A nanobody against a Pseudomonas DUF3077 domain-containing protein

The starting design is a nanobody (VHH) of 122 residues, modelled against a mainly helical site on a DUF3077 domain-containing protein from Pseudomonas. All structures and binding effects described here are inferred by computation, not observed.

Target sequence: MNNDSPFIATVALEYPAPPAVQTILDSLGQVERGALAKRLNYLAKGHGDNSADFDWGVCVGYADMLFLTGRIDSYKQEALAKHAKELRSSR

Starting design: QVQLQESGGGLVQAGGSLRLSCAASGRTSGITVMGWFRQAPGKEREFVAAVLWNVGDTYNADSVKGRFTISRDNAKNTVSLQMNSLKPEDTAVYYCAALTFDSSTGKRSLYWGQGTQVTVSS

Predicted complex (target, then binder):
Amino acid sequence: MNNDSPFIATVALEYPAPPAVQTILDSLGQVERGALAKRLNYLAKGHGDNSADFDWGVCVGYADMLFLTGRIDSYKQEALAKHAKELRSSR
Amino acid sequence: QVQLQESGGGLVQAGGSLRLSCAASGRTSGITVMGWFRQAPGKEREFVAAVLWNVGDTYNADSVKGRFTISRDNAKNTVSLQMNSLKPEDTAVYYCAALTFDSSTGKRSLYWGQGTQVTVSS
């Protein structure tokens, strides 16, 4: 178990995402959608003392997790990882 | 470059409990996910549970939800699986898995352990 705040389900993306990434988010239940959106937002804007590489690794980890659990195929896994790399680069 | 070693498997009666452990060694920087899969004879390998390494979020397959708990120890590069209320249907070889991400090259890699047998007798 990881504890998410009771407000995690209300978290939305703050930055534009490609259609494939939006499709991934739309496919998740509210809690998982909010958790992923939070991590993408942190990568895009920064969060606390986290390095950009740390935030990037967390987002890649989400893509890998969704693939391993069968929620997304390898095409969507790569699309999410590519978007995370793009967000990392703009920081 | 990552080696995974499972332990804790064995024979247990239905309703019993076991705790599996998996220690990662080698170039363990960059681990993003660790988890467990299982494979019963004649079946495909299936997802059991996983943890997002850096932040601790966990996921369980529906078939084990409420009975199995995955946990991590980042300092020891170890993931564990507490298996309670075991059923004969949980009988399988359990494999530890780790995904790594190298931020300097963008390379992702998937590593598997050798597996540990869990047998649940009725």

Numbering runs sequentially along each chain, without an antibody scheme. The binder's CDR2 lies over the target's Phe54, Val58, Tyr62 and Met65, while CDR3 covers Trp56, Val60 and Leu68. Framework residues Phe37 and Phe47 rest on the target's Leu68 and Thr69, and both CDR1 and CDR3 make polar contacts with its Asp64. Each variant is built on the best design so far, called the incumbent, and every change is to the binder.

1. The first variant changes threonine 32 to isoleucine in CDR1 and asparagine 54 to aspartate in CDR2. Thr32 hydrogen-bonds to the target's Asp64, and Asn54 rests on the target's Phe54. Against the incumbent, the variant ties on predicted affinity. Ile32 trades the hydrogen bond for packing on the target's Gly57, Val60 and Gly61, while Asp54 keeps the ring contact. Gains and losses may cancel, and neither change is kept.

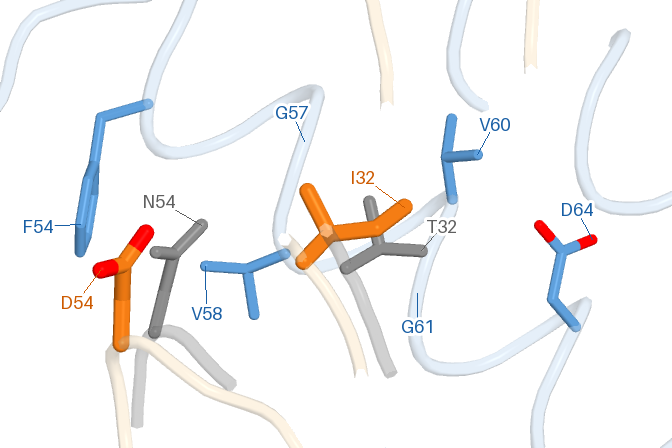
Threonine 32 to isoleucine and asparagine 54 to aspartate near the target's Phe54, Val60 and Asp64, with old side chains gray, new ones orange and target residues blue. The close-ups each come from a single predicted structure, whose polar contacts are dashed; the text goes by what most predictions agree on, which may be fewer bonds.

2. Changing phenylalanine 101 to tyrosine adds a hydroxyl to a CDR3 ring lying on the target's Trp56 and Val60. The computed effect on binding is neutral. Tyrosine keeps both contacts and its hydroxyl finds no partner, so the ring seems to be what matters. Phe101 stays.

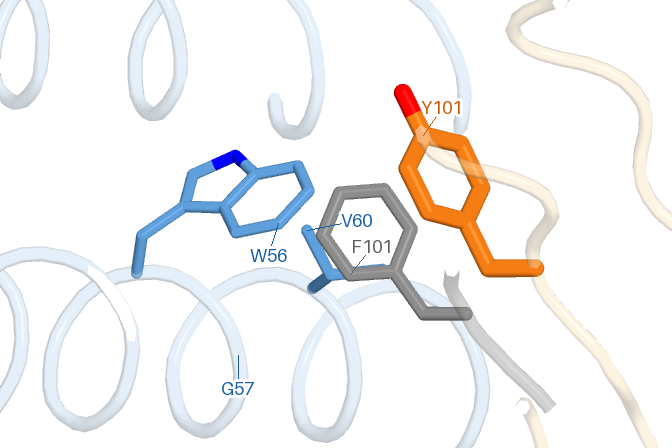
Phenylalanine 101 to tyrosine, beside the target's Trp56 and Val60.

3. This variant changes leucine 110 to tyrosine, at a CDR3 position with no consistent target contact. Predicted binding strength is level with the incumbent's. Tyr110 hydrogen-bonds to the target's Gln77, but a peripheral bond may do little more than replace one to water. The change is not adopted.

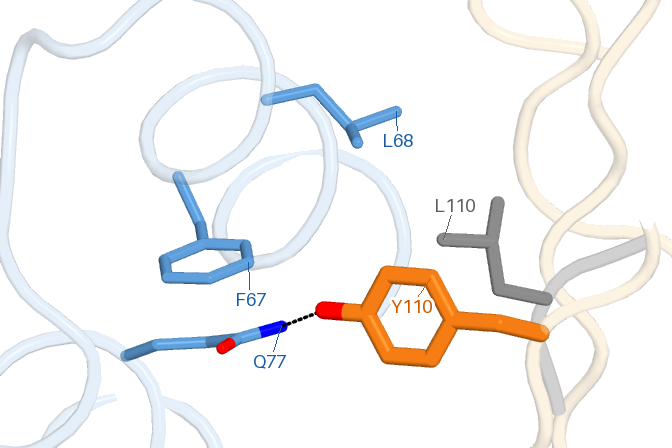
Leucine 110 to tyrosine, with the target's Phe67, Leu68 and Gln77.

4. In CDR2, changing glycine 56 to lysine adds a charged side chain where nothing steadily meets the target. Taken on its own, it appears binding-neutral in the model. The lysine also finds no partner and probably faces solvent, so the starting design remains the incumbent.

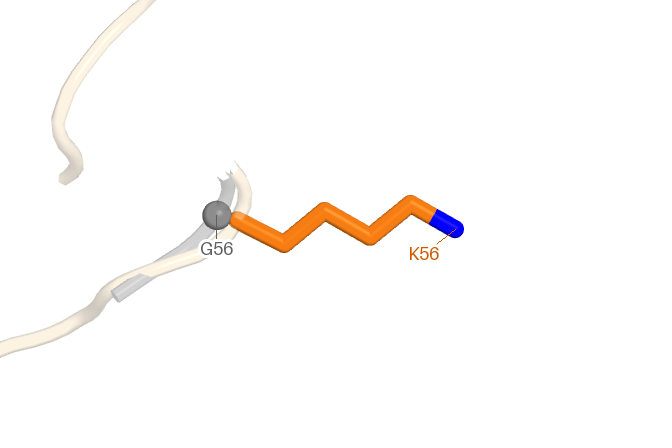
Glycine 56 to lysine, with no target residue near enough to draw.

5. Next, valine 55 to alanine is combined with phenylalanine 101 to tyrosine. Val55, in CDR2, touches the target's Arg39, Phe54 and Val58, and Phe101 covers its Trp56 and Val60. The prediction reads as no change in binding. Ala55 reaches only Val58, while Tyr101 preserves the ring's contacts. The valine's extra reach seems dispensable here, but the variant is not retained.

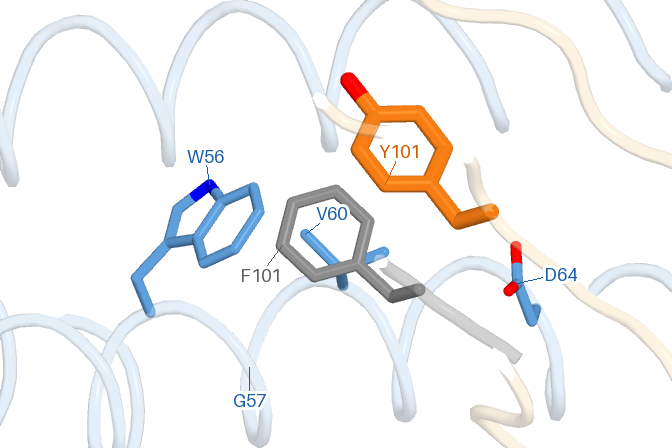
Phenylalanine 101 to tyrosine, among the target's Trp56, Val60 and Asp64.

6. Threonine 32 to serine alters the binder's hydrogen-bond partner for the target's Asp64, and serine 103 to arginine alters a CDR3 residue resting on the target's Trp56. The variant is predicted to tie with the incumbent on affinity. Both contacts survive, plausibly because serine retains the hydroxyl and arginine can lie along the tryptophan. Neither change is carried forward.

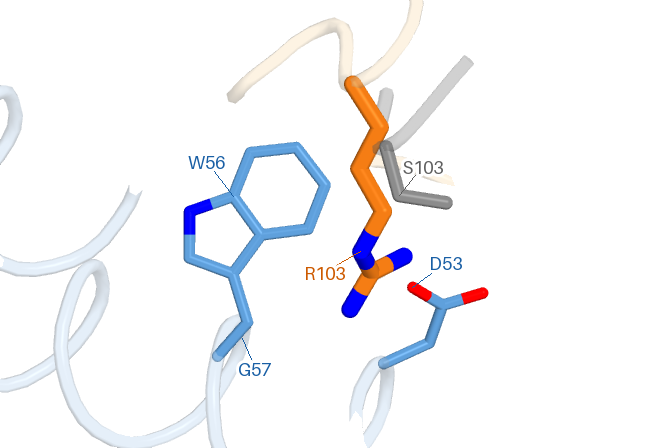
Serine 103 to arginine, near the target's Asp53 and Trp56.

7. Changing arginine 108 to tyrosine replaces a CDR3 residue that touches the target's Val60 and forms salt bridges with its Asp64 and Glu78. The computed verdict is strongly unfavorable. No reliable bound arrangement emerges, so new contacts cannot be described. Lost charge, a rigid ring that fits poorly, or both could be responsible. Arg108 stays.

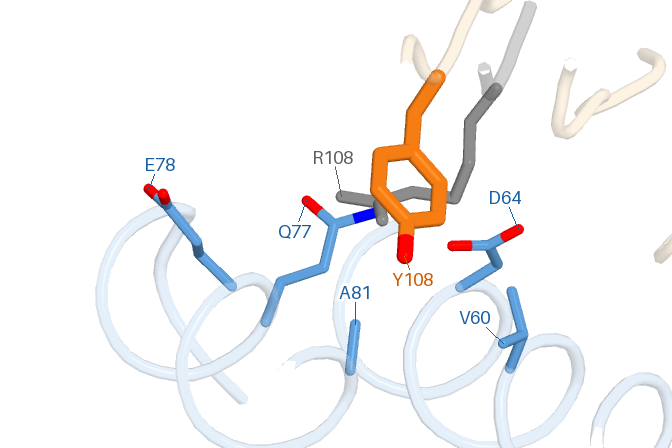
Arginine 108 to tyrosine, with the target's Val60, Asp64 and Glu78.

8. This variant pairs tyrosine 59 to aspartate with arginine 108 to serine. Tyr59, in CDR2, lies against the target's Glu32 and Met65, and Arg108 bridges to its Asp64 and Glu78. Predicted binding is far stronger than the incumbent's, and the variant takes its place. Asp59 forms a salt bridge with the target's Arg71, despite the like charge of nearby Glu32, and Ser108 hydrogen-bonds to Asp64. The new bridge and a compact partner for Asp64 may both help, though their shares cannot be separated. A positive charge at 108 is evidently not essential.

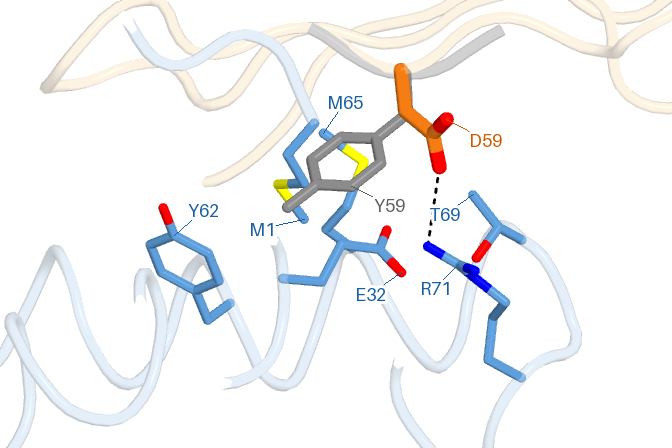
Tyrosine 59 to aspartate, among the target's Glu32, Met65 and Arg71.

9. Leucine 110 to tyrosine is now tested on the new incumbent, where the leucine just brushes the target's Leu68. On its own, the change strongly disfavors predicted binding and is rejected. Tyr110 only grazes the target's Phe67, Leu68 and Gln77, and the binder's Thr32 and Val33 lose their contacts with Asp64. Since the same change is neutral in variant 3, the ring may disturb a seating particular to this incumbent.

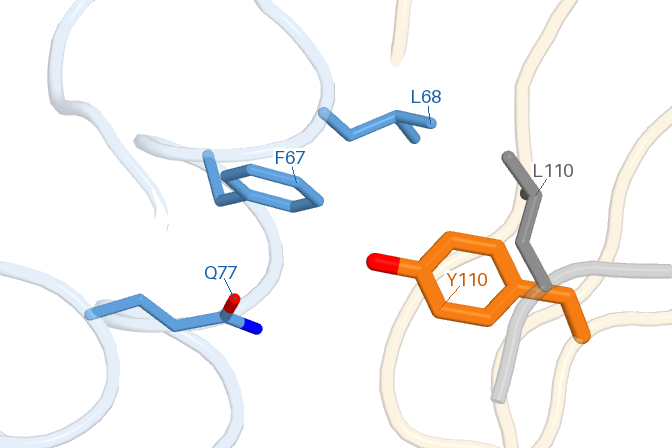
Leucine 110 to tyrosine, beside the target's Phe67, Leu68 and Gln77.

10. Changing serine 103 to histidine enlarges a residue that touches the target's Trp56. The model suggests no real difference in binding. Histidine keeps that contact, as arginine does in variant 6, so the position seems tolerant of size and charge. Ser103 remains.

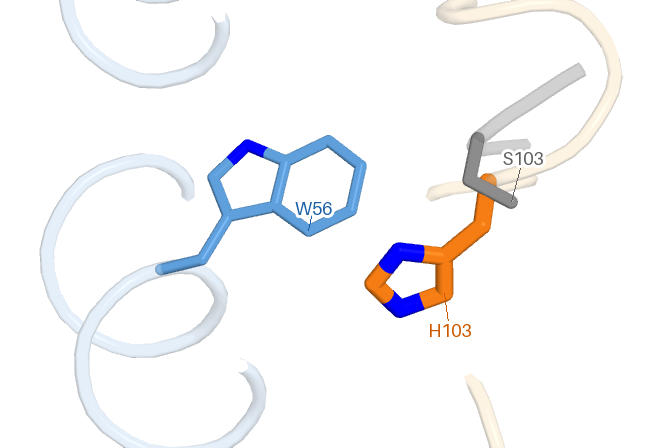
Serine 103 to histidine, next to the target's Trp56.

11. This variant changes asparagine 54 to isoleucine, where the binder's amide meets the target's Phe54. It wins over the incumbent on predicted affinity and is carried forward. Ile54 keeps the ring contact and extends to the target's Gly57 and Val58. A branched hydrocarbon probably covers this nonpolar patch better than asparagine or the aspartate of variant 1.

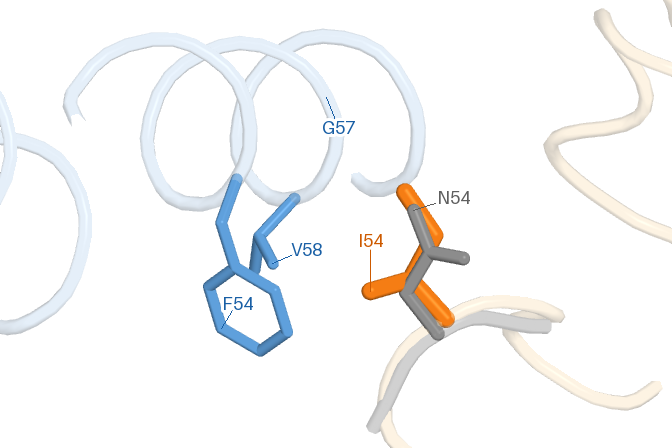
Asparagine 54 to isoleucine, with the target's Phe54, Gly57 and Val58.

12. Isoleucine 54 to phenylalanine is combined with serine 108 to tyrosine. Ile54 covers the target's Phe54, Gly57 and Val58, and Ser108 hydrogen-bonds to its Asp64. The effect on binding is computed to be strongly unfavorable, and both changes are discarded. The model finds no dependable placement for the binder. This echoes variant 7 and casts suspicion on Tyr108, although the ring at 54 may contribute.

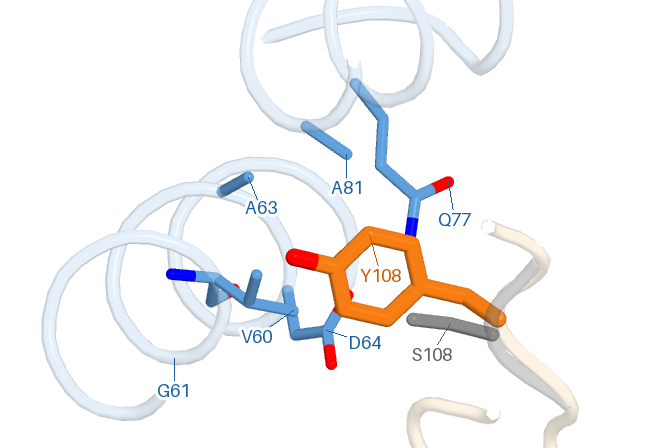
Serine 108 to tyrosine, laid onto the incumbent's pose near the target's Val60, Asp64 and Gln77.

13. The next changes are aspartate 59 to phenylalanine and glycine 106 to arginine. Asp59 touches the target's Met65 and bridges to its Arg71, while Gly106, in CDR3, grazes its Ala81. Predicted binding is much weaker than the incumbent's. Phe59 meets the target's Met1 and Met65 but cannot form the bridge, and Arg106 approaches the like-charged Lys85 of the target. Either could be costly, and neither is kept.

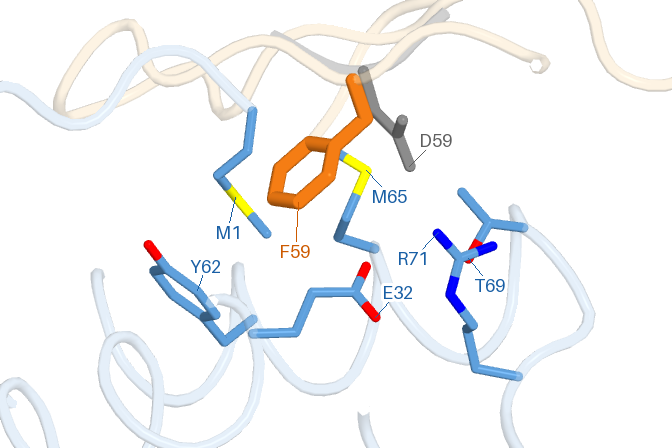
Aspartate 59 to phenylalanine, among the target's Met1, Met65 and Arg71.

14. Threonine 32 to isoleucine replaces a residue that now touches the target's Gly61 as well as hydrogen-bonding to its Asp64. Taken alone, it is predicted to disfavor binding strongly, so Thr32 stays. Ile32 packs against Val60 and Gly61 without the hydrogen bond, and the binder's Lys107 loses a salt bridge to the target's Glu78. Given the tie in variant 1, the hydroxyl may matter more once Arg108 no longer pairs with Asp64.

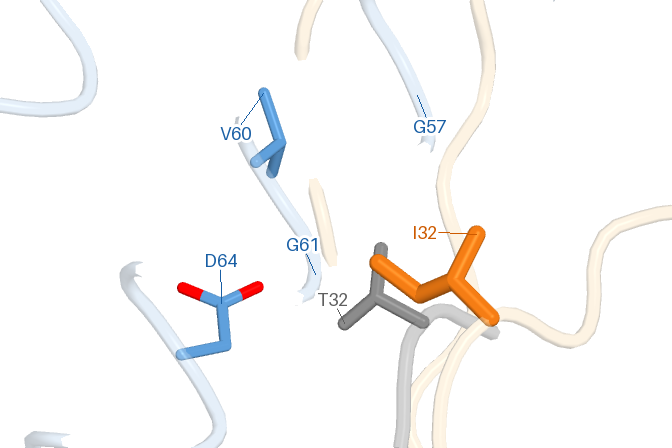
Threonine 32 to isoleucine, beside the target's Val60, Gly61 and Asp64.

15. Two CDR2 changes come together, leucine 52 to asparagine and aspartate 59 to leucine. Leu52 sits on the target's Gly61, Tyr62 and Met65, and Asp59 pairs with its Arg71. The prediction amounts to a large loss of binding, and the incumbent stands. Asn52 makes only glancing contacts, while Leu59 touches the target's Thr69 and forfeits the salt bridge. Weaker central packing and the missing charge pair are both plausible causes.

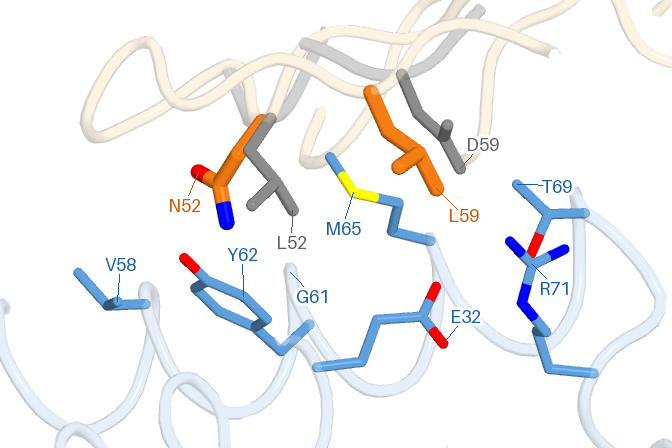
Aspartate 59 to leucine and leucine 52 to asparagine, around the target's Tyr62, Met65 and Arg71.

16. In CDR3, leucine 99 to histidine accompanies leucine 110 to lysine. Leu99 rests on the target's Asp64 and Leu68, and Leu110 lightly touches Leu68. The variant loses heavily to the incumbent on predicted affinity and is dropped. His99 keeps its contacts and adds a hydrogen bond to Asp64, but Lys110 has no stable partner and the binder's Lys107 bridge disappears. Polar groups may suit the surroundings of Leu68 poorly, though neither change is isolated.

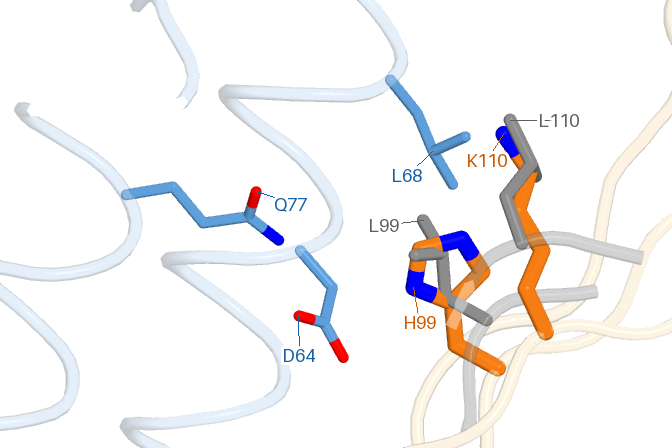
Leucine 99 to histidine and leucine 110 to lysine, with the target's Asp64, Leu68 and Gln77.

17. This variant joins alanine 50 to tyrosine with leucine 110 to isoleucine. Ala50, in CDR2, lies against the target's Met65, and Leu110 skims its Leu68. The computed outcome for binding is strongly unfavorable, and neither change is adopted. Tyr50 touches Met65 and Ile110 packs against Leu68, but the binder shifts, pulling its Thr32 away from the target's Gly61 and Asp64. The much larger residue at 50 may act as a wedge.

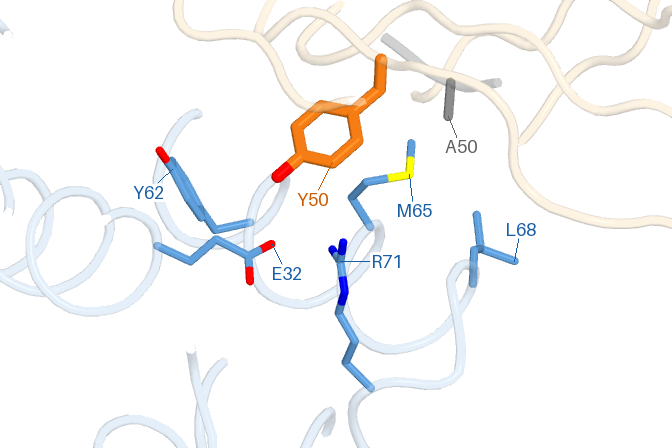
Alanine 50 to tyrosine, among the target's Tyr62, Met65 and Leu68.

18. Changing leucine 99 to phenylalanine enlarges the side chain lying on the target's Asp64 and Leu68. Binding strength is expected to match the incumbent's. Phe99 keeps both contacts and reaches the target's Phe67, so there seems to be room for a nonpolar ring but little reward. Leu99 stays.

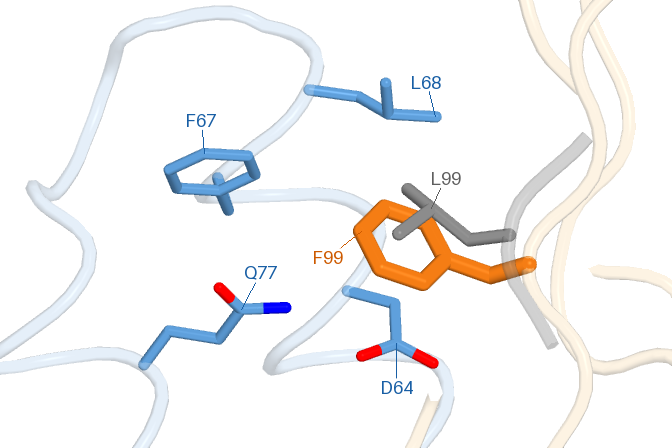
Leucine 99 to phenylalanine, with the target's Asp64, Phe67 and Leu68.

19. Alanine 50 to tyrosine is paired here with isoleucine 54 to leucine. Ala50 touches the target's Met65, and Ile54 covers its Phe54, Gly57 and Val58. Taken together, the changes are predicted to disfavor binding and are not kept. Both positions retain their partners, yet the binder shifts and its Thr32 loses the bond to Asp64. The same disturbance in variant 17 points to Tyr50, which is never tested alone.

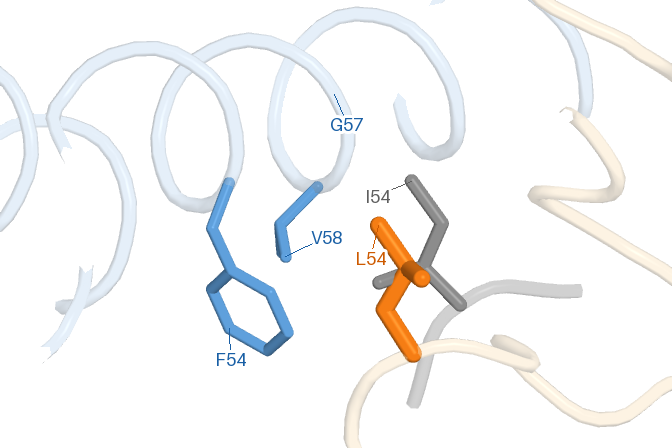
Isoleucine 54 to leucine, beside the target's Phe54, Gly57 and Val58.

The best design overall is variant 11, which carries asparagine 54 to isoleucine, tyrosine 59 to aspartate and arginine 108 to serine. Its interface is modelled with confidence, and its predicted binding is far stronger than the starting design's.

Final design: QVQLQESGGGLVQAGGSLRLSCAASGRTSGITVMGWFRQAPGKEREFVAAVLWIVGDTDNADSVKGRFTISRDNAKNTVSLQMNSLKPEDTAVYYCAALTFDSSTGKSSLYWGQGTQVTVSS

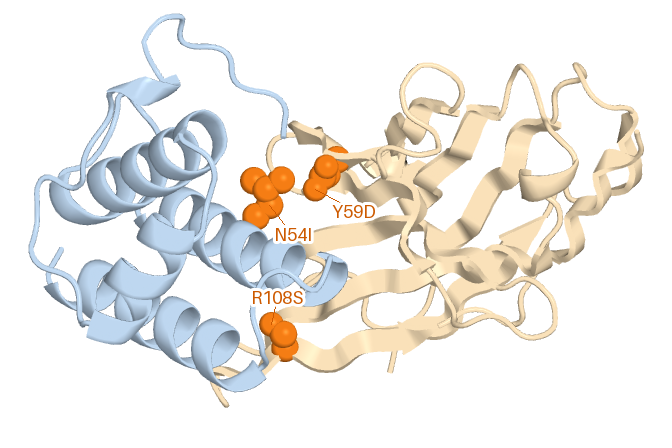
The whole final complex, with the target pale blue, the binder pale orange and side chains that differ from the start as orange spheres.

The predictions favor nonpolar coverage of the target's helical face, with Ile54 on its Phe54, Gly57 and Val58, Leu52 on its Tyr62 and Met65, leucine or phenylalanine at 99 on its Leu68, and an aromatic ring at 101 on its Trp56 and Val60. Among polar contacts, they favor small hydroxyl residues at binder positions 32 and 108 for the target's Asp64, and aspartate at 59 for its Arg71. The Lys107 bridge to the target's Glu78 also features in the best design, while binder positions 56 and 103 seem permissive.

The predictions weigh against tyrosine at 108 and, once Asp59 and Ser108 are present, against isoleucine at 32 or tyrosine at 110. On evidence from paired changes only, they also discourage bulk at 50, a nonpolar residue at 59, arginine at 106, and polar replacements for the leucines at 52, 99 and 110.